# Single and Paired Replacements in a Minibinder for PTS Sugar Transporter Subunit IIA

The target is PTS sugar transporter subunit IIA from Breznakia pachnodae, or one domain of it. No binder described here has been made or assayed; the structures and the effects on binding are all computer predictions.

Target sequence: MALIEKELICLNKEYKDKYQVIKELSLLAKDCDKVSDVEDYENTVLQREEEFSTAIGCLSAVPHGECDSVKEPFIIFSRATQSFKWDEIDVQMIFMIGLPLKNSAEIHMRILNNIAVNLTDEDFRNALLTSTNEKEIFDILQMIDK

Starting design: NEKSERKKRLIREILKVYVAIEKLPKDPHAAVPIQPPEFEEDDDPEDIELVEEFYEVSKEGIENIKKAFKLFRKAFQRLFNQ

In silico complex, binder last:
């Protein structure tokens, strides 16, 4: 089961803040049939974000939520055209994670570790930040699913 | 290389604690089952100190969760920027 599908890749976005990101990507998750209740998923992600920012550095944020509305785990990748402030941290890449309630900790750990480890690779970061080729972006993102 | 693999290993250790604190029981009297981080002999003492502080605060449970998250961010950014 692929975590990242082509329809879950969203490039060339202009974002003002994390609330716009979370709202727009929650709608994308619903439109792609990844969540059954968009308000439940969006609110769950917002509640987690308010505990403590999910901006992790490397121009990246990982907003996430686990709820009954998530059918299967998924990742939405989005890239802004330029960095913007997410709780005083510059962000340009977003990996928004949806987690079903069952086995969510194990799934979340695997996803976070794979994102974090790959972000330490400068070639991985540079390709995700600069490529205009959606196929290339999709192929690179498959490294997270391994 | 060896330095890059050490960084990745320590990132994994702090992520184990991070995911555990996201799942902390709401009951402040419940046990806090967080596996302690593992270190190797040649790990940087400053990294060890920071990761251990993150772990110890996380073990205190839900009452210190925001402090734990702040320490996670500090540890992650330090490890990433090396």
């Amino acid at each position: 089961m692929a975590l990242i599908e082509k329809e879950l890749i969203c490039l060339n976005k202009e974002y003002k803040d994390k609330y716009q990101v979370i709202k727009e990507l929650s709608l994308l998750a619903k439109d792609c049939d990844k969540v059954s209740d968009v308000e439940d998923y969006e609110n769950t992600v917002l509640q987690r974000e308010e505990e403590f920012s999910t901006a992790i550095g490397c121009l990246s944020a990982v907003p996430h939520g686990e709820c009954d509305s998530v059918k299967e785990p998924f990742i939405i990748f989005s890239r802004a055209t330029q960095s913007f402030k997410w709780d005083e941290i510059d962000v340009q890449m977003i990996f928004m994670i949806g987690l079903p309630l069952k086995n969510s900790a194990e799934i979340h750990m695997r996803i976070l570790n794979n994102i974090a480890v790959n972000l330490t690779d400068e070639d991985f970061r540079n390709a995700l930040l600069t490529s205009t080729n959606e196929k290339e972006i999709f192929d690179i993102l498959q490294m997270i699913d391994k | 290389n060896e330095k890059s693999e050490r960084k990745k290993r320590l990132i994994r250790e702090i992520l184990k604690v991070y995911v555990a604190i996201e799942k902390l029981p709401k009951d402040p009297h419940a046990a806090v089952p967080i596996q302690p981080p593992e270190f190797e002999e040649d790990d940087d003492p400053e990294d060890i100190e920071l990761v251990e502080e993150f772990y110890e605060v996380s073990k205190e449970g839900i009452e210190n969760i925001k402090k734990a998250f702040k320490l996670f961010r500090k540890a992650f950014q330090r490890l990433f920027n090396q």

## F80W

F80 lies on the binder's helix 3, where its ring rests against the target's C58, L119, T120 and R125. The first mutant replaces this phenylalanine with tryptophan, a larger aromatic residue.

It is predicted to bind far worse, so the starting design remains the best design so far. The model no longer places W80 reliably on the target, leaving no new contacts to compare. The extra bulk of tryptophan may be hard to fit here.

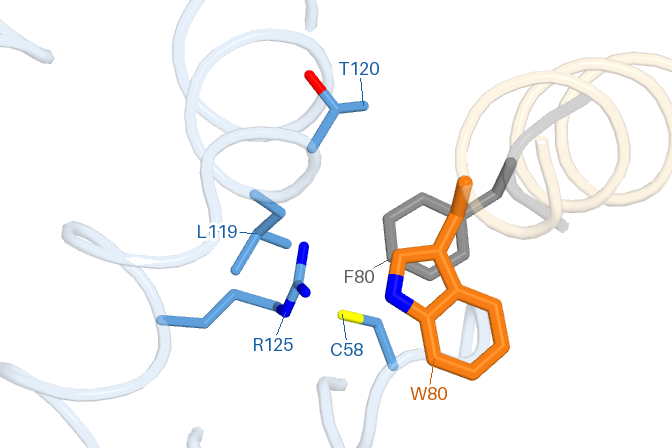
Close-up of F80W with the old side chain in gray, the new one in orange and the target's C58, L119, T120 and R125 in blue. These views use one predicted model apiece and draw its polar contacts as dashes; some don't hold up in repeat predictions, and the text doesn't count them.

## K66L + F69I

Both residues sit on helix 3 of the starting design. The side chain of K66 hydrogen-bonds to the backbone of the target's E50 and E51, while F69 covers R48 and F52. The replacements put aliphatic side chains at both positions.

The calculation strongly disfavors this mutant, and the starting design is kept. Neither new residue has a dependable position at the interface. Leucine can neither form the lysine's hydrogen bonds nor carry its charge, and isoleucine lacks an aromatic ring; either loss could contribute, and the pair does not separate them.

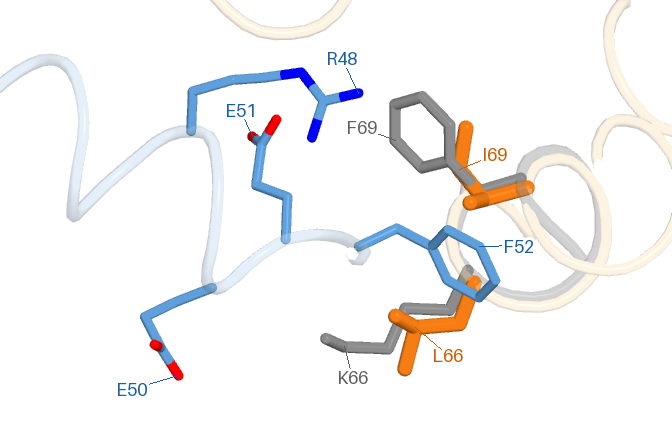
Close-up of K66L + F69I, laid onto the earlier design's pose, with the target's R48, E50, E51 and F52.

## K23Y

K23, on helix 1, forms a salt bridge with the target's E66, hydrogen-bonds to S104 and lies against A105. Tyrosine takes its place in this mutant.

The mutant comes out far behind in the prediction, and the starting design again stands. Y23 still touches E66, S104 and A105, but the salt bridge and the hydrogen bond are gone. Elsewhere, E22 loses its hydrogen bond to H108 and K66 loses the one to the backbone of E51, while R12 gains contact with N113. The likeliest reason is the missing positive charge opposite E66.

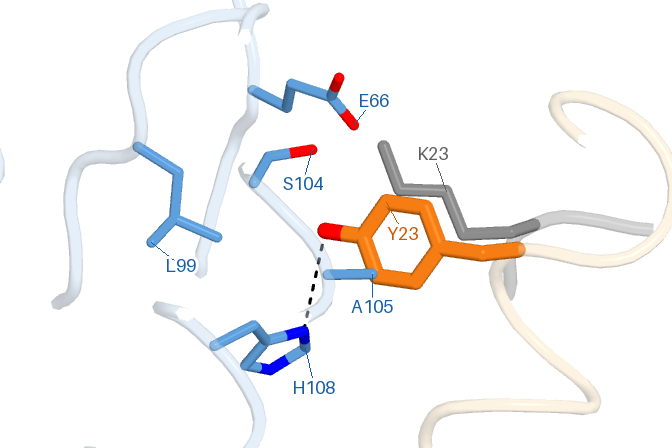
Close-up of K23Y with the target's E66, L99, S104, A105 and H108.

## L15Y + F80Y

L15 on helix 1 fits against the target's M109, L112 and N113. F80 on helix 3 meets C58, L119, T120 and R125. Tyrosine replaces both.

This mutant is predicted to bind far worse than the starting design, which is retained. Neither tyrosine is placed with confidence. Each replacement adds size and a polar hydroxyl at a largely nonpolar contact, which may explain the loss, but the result cannot be assigned to one position.

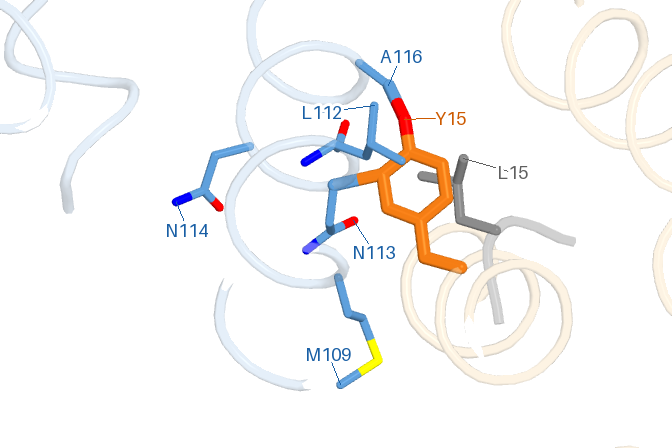
Close-up of L15Y with the target's M109, L112, N113, N114 and A116.

## K8V + F76L

In the starting design, K8 on helix 1 lies against the target's V117, and F76 on helix 3 contacts I56 and A116. Here valine replaces the lysine and leucine replaces the phenylalanine.

The calculation favors this mutant, which becomes the best design so far. V8 keeps its contact with V117; L76 keeps I56 but gives up A116. The binder's I11 now reaches A116 and V117, and Q77 touches G57. A plausible reason is that small nonpolar side chains suit this nonpolar patch, although the two replacements were not tried apart.

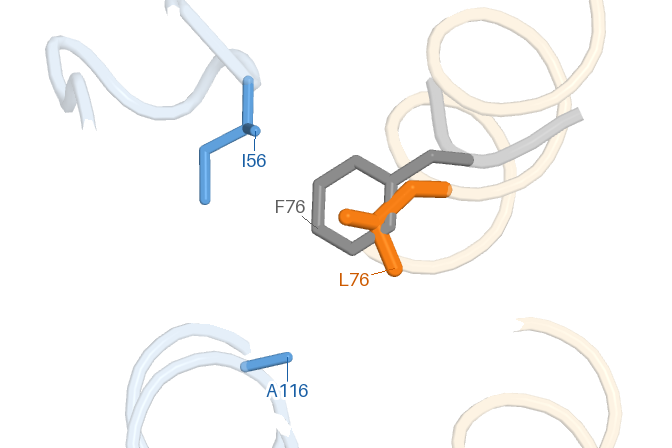
Close-up of F76L with the target's I56 and A116.

## V19L

V19 on helix 1 contacts the target's A105 and M109. Leucine, one carbon larger, replaces it.

The mutant comes out level with the best design so far and is not carried forward. L19 touches H108 and M109 instead of A105 and M109. K7 gains T120, while K23 loses its hydrogen bond to S104 and its contact with A105. These gains and losses may roughly cancel.

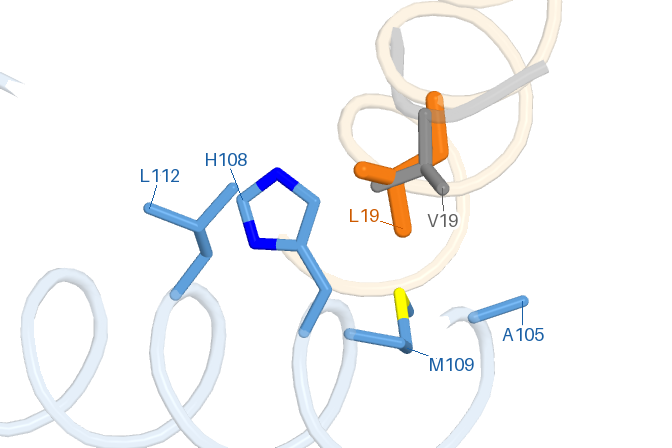
Close-up of V19L with the target's A105, H108, M109 and L112.

## R73F

R73 on helix 3 now lies against the target's F52 and I89. The replacement is phenylalanine, which exchanges a long charged side chain for an aromatic one.

It is predicted to bind far worse, leaving the K8V + F76L design in place. F73 has no reliable position against the target. Loss of the arginine's positive charge is a possible cause, since E88 lies nearby on the target, but the contacts seen before the replacement do not prove it.

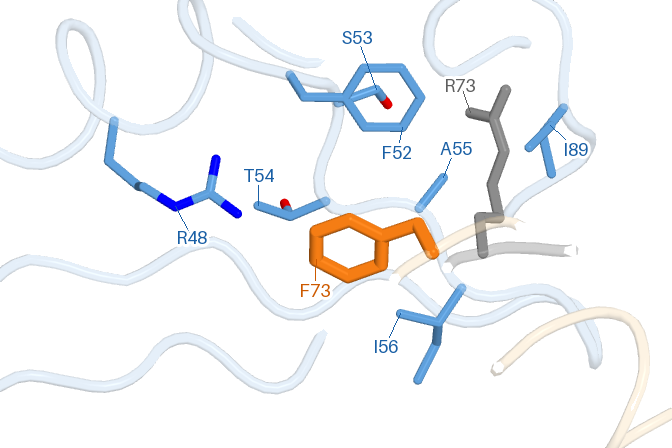
Close-up of R73F with the target's R48, F52, S53, T54, A55, I56 and I89.

## K66L + L76N

In the best design so far, K66 makes only light contact with the target's E50, E51 and F52, and L76 rests on I56. Both are on helix 3. Leucine now replaces K66, and asparagine replaces L76.

The prediction puts this mutant far behind, so the K8V + F76L design continues. Neither new side chain is modelled with confidence at the interface. Removing a positive charge near two glutamates and putting a polar amide beside I56 both look unfavorable, but their shares cannot be told apart.

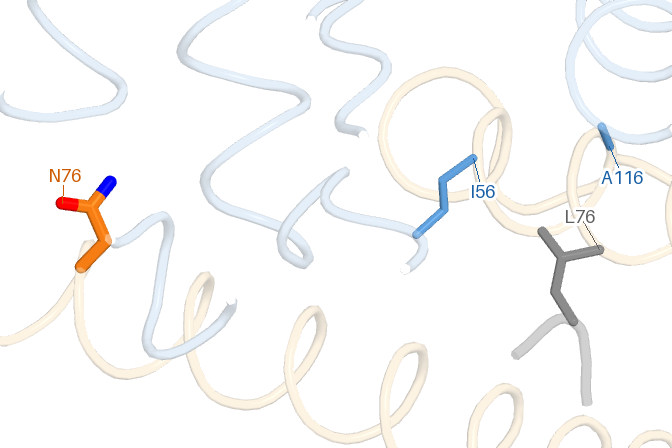
Close-up of L76N, laid onto the earlier design's pose, with the target's I56 and A116.

## V19I

Position 19 on helix 1 is revisited, this time with isoleucine in place of the valine that contacts the target's A105 and M109.

The calculation finds little to choose between this mutant and the best design so far, which is kept. I19 touches H108 and M109, and K7 gains T120. As with leucine, the new side chain is still aliphatic, which probably explains why so little changes.

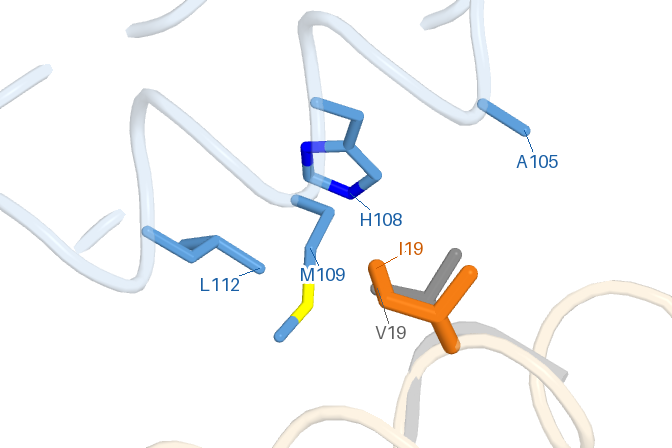
Close-up of V19I with the target's A105, H108, M109 and L112.

## R12I + R73T

R12 on helix 1 lies against the target's M109, and R73 on helix 3 against F52 and I89. Isoleucine and threonine, both uncharged, replace the two arginines.

This mutant is predicted to bind far worse, and the K8V + F76L design is retained. Neither replacement settles into a trustworthy position. Threonine is shorter than arginine and, like phenylalanine, lacks its charge, so the change at 73 may matter; the effect of R12I remains unknown.

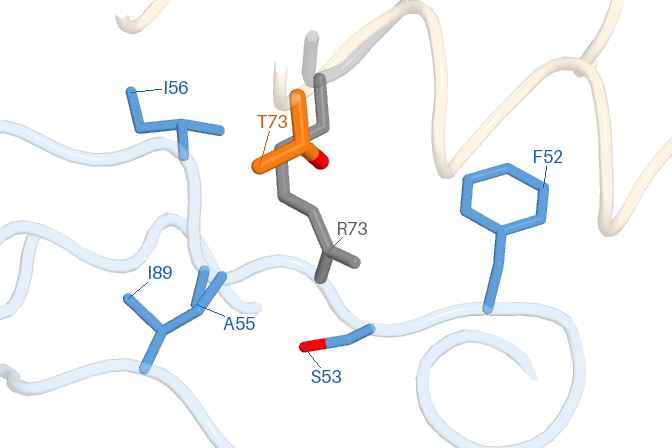
Close-up of R73T with the target's F52, S53, A55, I56 and I89.

## E22S + K66Y

E22 on helix 1 forms a salt bridge with the target's R48, hydrogen-bonds to H64 and H108, and lies against H64. K66 on helix 3 lightly touches E50, E51 and F52. Serine replaces the glutamate, and tyrosine the lysine.

The calculation strongly disfavors the mutant, so the best design so far is unchanged. No dependable contacts remain at either position. Both replacements remove a charge that faces an opposite charge on the target, a likely though unseparated cause.

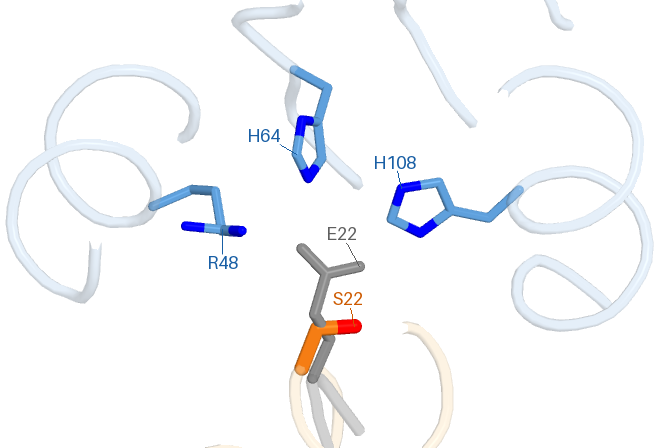
Close-up of E22S with the target's R48, H64 and H108.

## R12E

R12 on helix 1 contacts the target's M109. Glutamate replaces it here, reversing the charge.

This mutant comes out ahead in the prediction and, added to K8V + F76L, becomes the best design so far. E12 has only a slight contact with M109 and N113. E22 no longer lies against H64, though its salt bridge and hydrogen bonds persist, and F69 loses R48. The contacts do not explain the improvement.

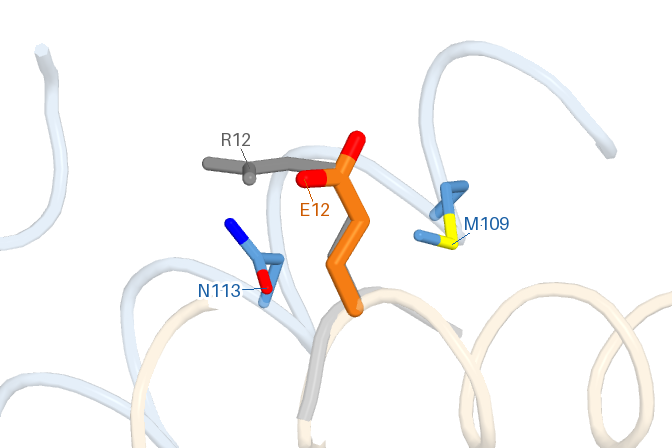
Close-up of R12E with the target's M109 and N113.

## E22Y + F69N

E22 on helix 1 holds its salt bridge with the target's R48 and its hydrogen bonds to H64 and H108. F69 on helix 3 lies against E51 and F52. Tyrosine and asparagine replace them.

The mutant is predicted to bind far worse, and the R12E design stands. The model gives neither new residue a reliable place. Tyrosine cannot supply the negative charge facing R48, and asparagine has no ring to set against F52; either change could be responsible.

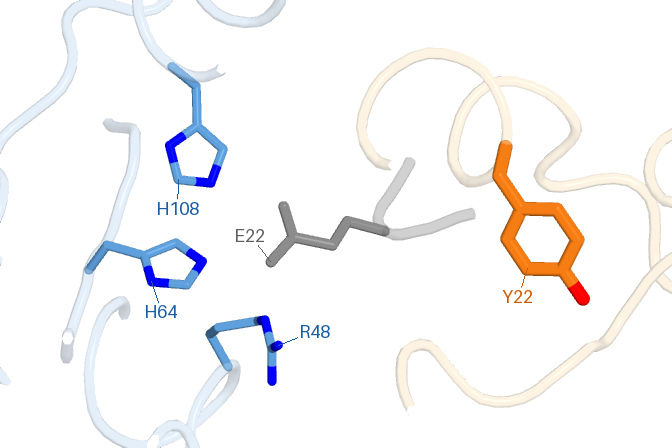
Close-up of E22Y, laid onto the earlier design's pose, with the target's R48, H64 and H108.

## I65T + Q77H

Both positions are on helix 3. I65 grazes the target's E51, and Q77 touches G57. The replacements are threonine and histidine.

The mutant falls far behind in the prediction, leaving the R12E design as the best so far. Neither T65 nor H77 keeps a lasting contact with the target. I11 also loses A116 and V117, and K23 loses its hydrogen bond to S104. E12 gains N113, K16 gains M109 and V19 gains H108. The lost nonpolar contacts of I11 may be part of the reason, but which replacement causes them is unclear.

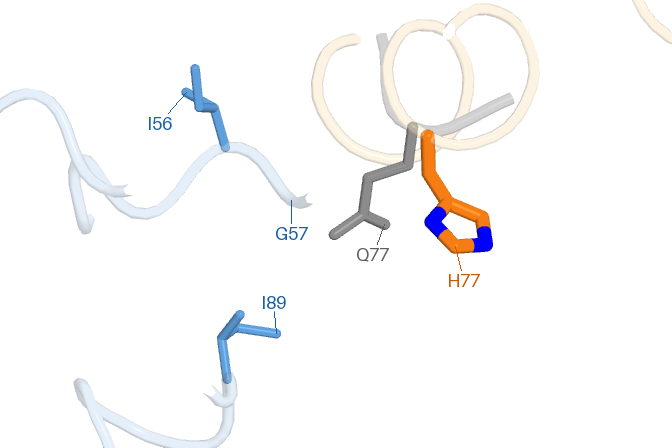
Close-up of Q77H with the target's I56, G57 and I89.

## L15V + K66R

L15 on helix 1 lies against the target's M109, L112 and N113, while K66 on helix 3 lightly touches E51 and F52. Valine replaces the leucine, and arginine the lysine.

The calculation favors this mutant, which becomes the best design so far. V15 keeps all three contacts of the leucine. R66 forms a salt bridge with E51 and hydrogen-bonds to its backbone. K16 gains M109, V19 gains H108 and E22 regains contact with H64. The stronger pairing of R66 with E51 is a likely contributor, but the gain belongs to the pair.

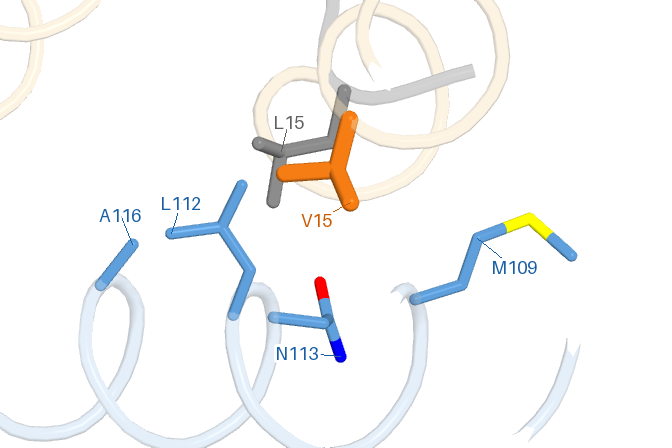
Close-up of L15V with the target's M109, L112, N113 and A116.

## K26R + F80W

K26 sits in a loop and has no lasting contact with the target. F80 on helix 3 now touches the target's I56, G57, C58, A116, L119 and T120. Arginine replaces K26, and tryptophan replaces F80.

This mutant is predicted to bind worse, and the L15V + K66R design is kept. R26 forms a salt bridge with E51, but R66 loses its own. W80 retains every contact of the phenylalanine and adds a hydrogen bond to the backbone of A116. E12 gains N113, while I11 loses V117. The contacts alone do not account for the result.

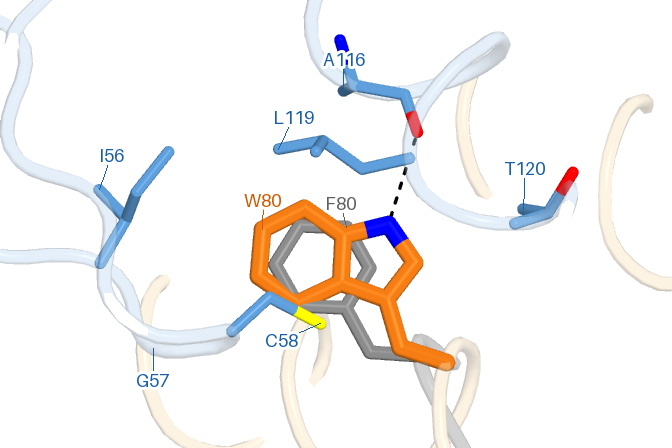
Close-up of F80W, from the mutant with K26R, with the target's I56, G57, C58, A116, L119 and T120.

## N1S + F80W

N1, in a loop at the start of the chain, has no lasting contact with the target; F80 has the same six neighbors as before. Serine replaces N1, and tryptophan again replaces F80.

The prediction places this mutant far behind the best design so far, which does not change. S1 also stays clear of the target. W80 keeps the phenylalanine's contacts and gains the hydrogen bond to the backbone of A116, while I11 loses V117 and R66 loses its salt bridge with E51. That lost charge pair may contribute, but the contacts do not explain the size of the drop.

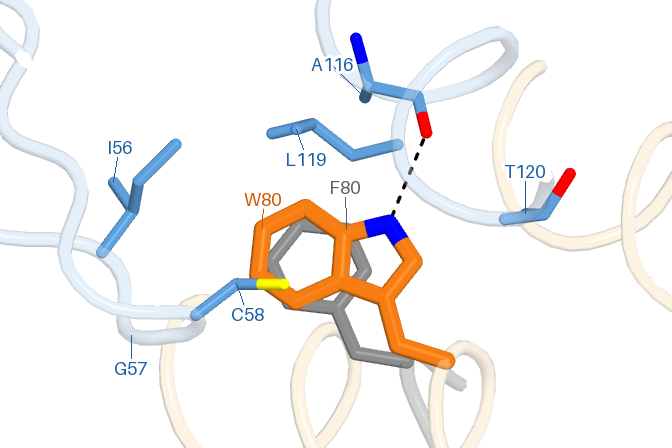
Close-up of F80W, from the mutant with N1S, with the target's I56, G57, C58, A116, L119 and T120.

## F69Y

F69 on helix 3 lies against the target's R48, E51 and F52. Tyrosine replaces it, keeping the ring and adding a hydroxyl.

The mutant is predicted to bind worse, so the L15V + K66R design is retained. Y69 touches the same three residues, and the contacts offer no explanation. The added polar group may carry a cost at this position.

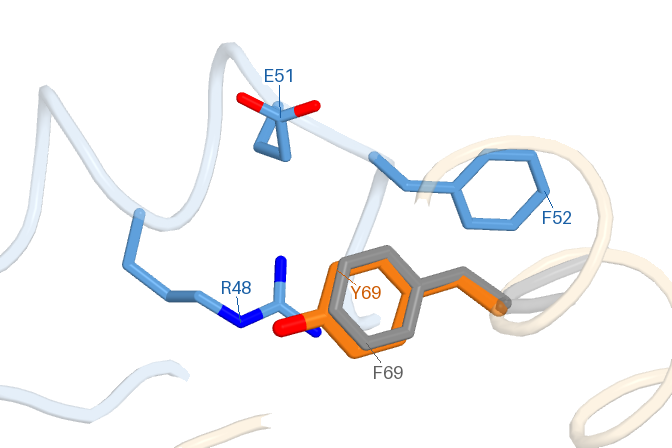
Close-up of F69Y with the target's R48, E51 and F52.

## Overall best design

The overall best design carries K8V + R12E + L15V + K66R + F76L and is predicted to bind far better than the starting design.

Final design: NEKSERKVRLIEEIVKVYVAIEKLPKDPHAAVPIQPPEFEEDDDPEDIELVEEFYEVSKEGIENIRKAFKLFRKALQRLFNQ

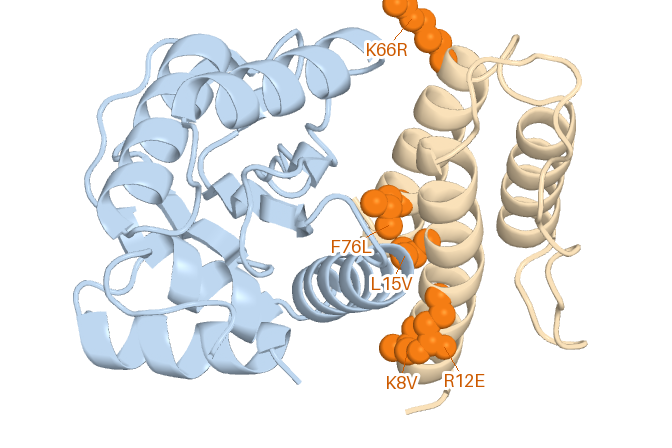
The whole final complex, with the target in pale blue, the binder in pale orange and the side chains that differ from the start as orange spheres.

## What this target wants from a binder

The predictions favor a binder whose charges answer those of the target. On helix 1, K23 pairs with the target's E66, and its replacement by tyrosine alone is costly. E22 pairs with R48 and hydrogen-bonds to H64 and H108; both mutants that lose this glutamate fall far behind, though each carries a second replacement. On helix 3, position 66 appears to want a long, positively charged side chain near E51: every mutant with leucine or tyrosine there does badly, and arginine appears in a favored pair. R73 should also stay. Phenylalanine alone is strongly disfavored there, and in the final model the arginine forms a salt bridge with E88.

Between these charges, the predictions favor nonpolar side chains of modest size. Valine at 8 and leucine at 76 suit the surface around V117 and I56, although they were tested together. Position 15 accepts valine against M109, L112 and N113, and position 19 tolerates valine, leucine or isoleucine. Phenylalanine is the best choice tried at 69, beside F52, and at 80, in the pocket formed by I56, C58, A116 and L119. Even the close relative tyrosine is disfavored at 69, and tryptophan at 80 never helps.

Glutamate at 12 is favored for reasons the contacts do not reveal. The changes to avoid are those that remove the charges at 22, 23, 66 or 73, or enlarge the ring at 80. Polar replacements at 76 and the I65T + Q77H pair also look unpromising, but their individual effects remain unresolved.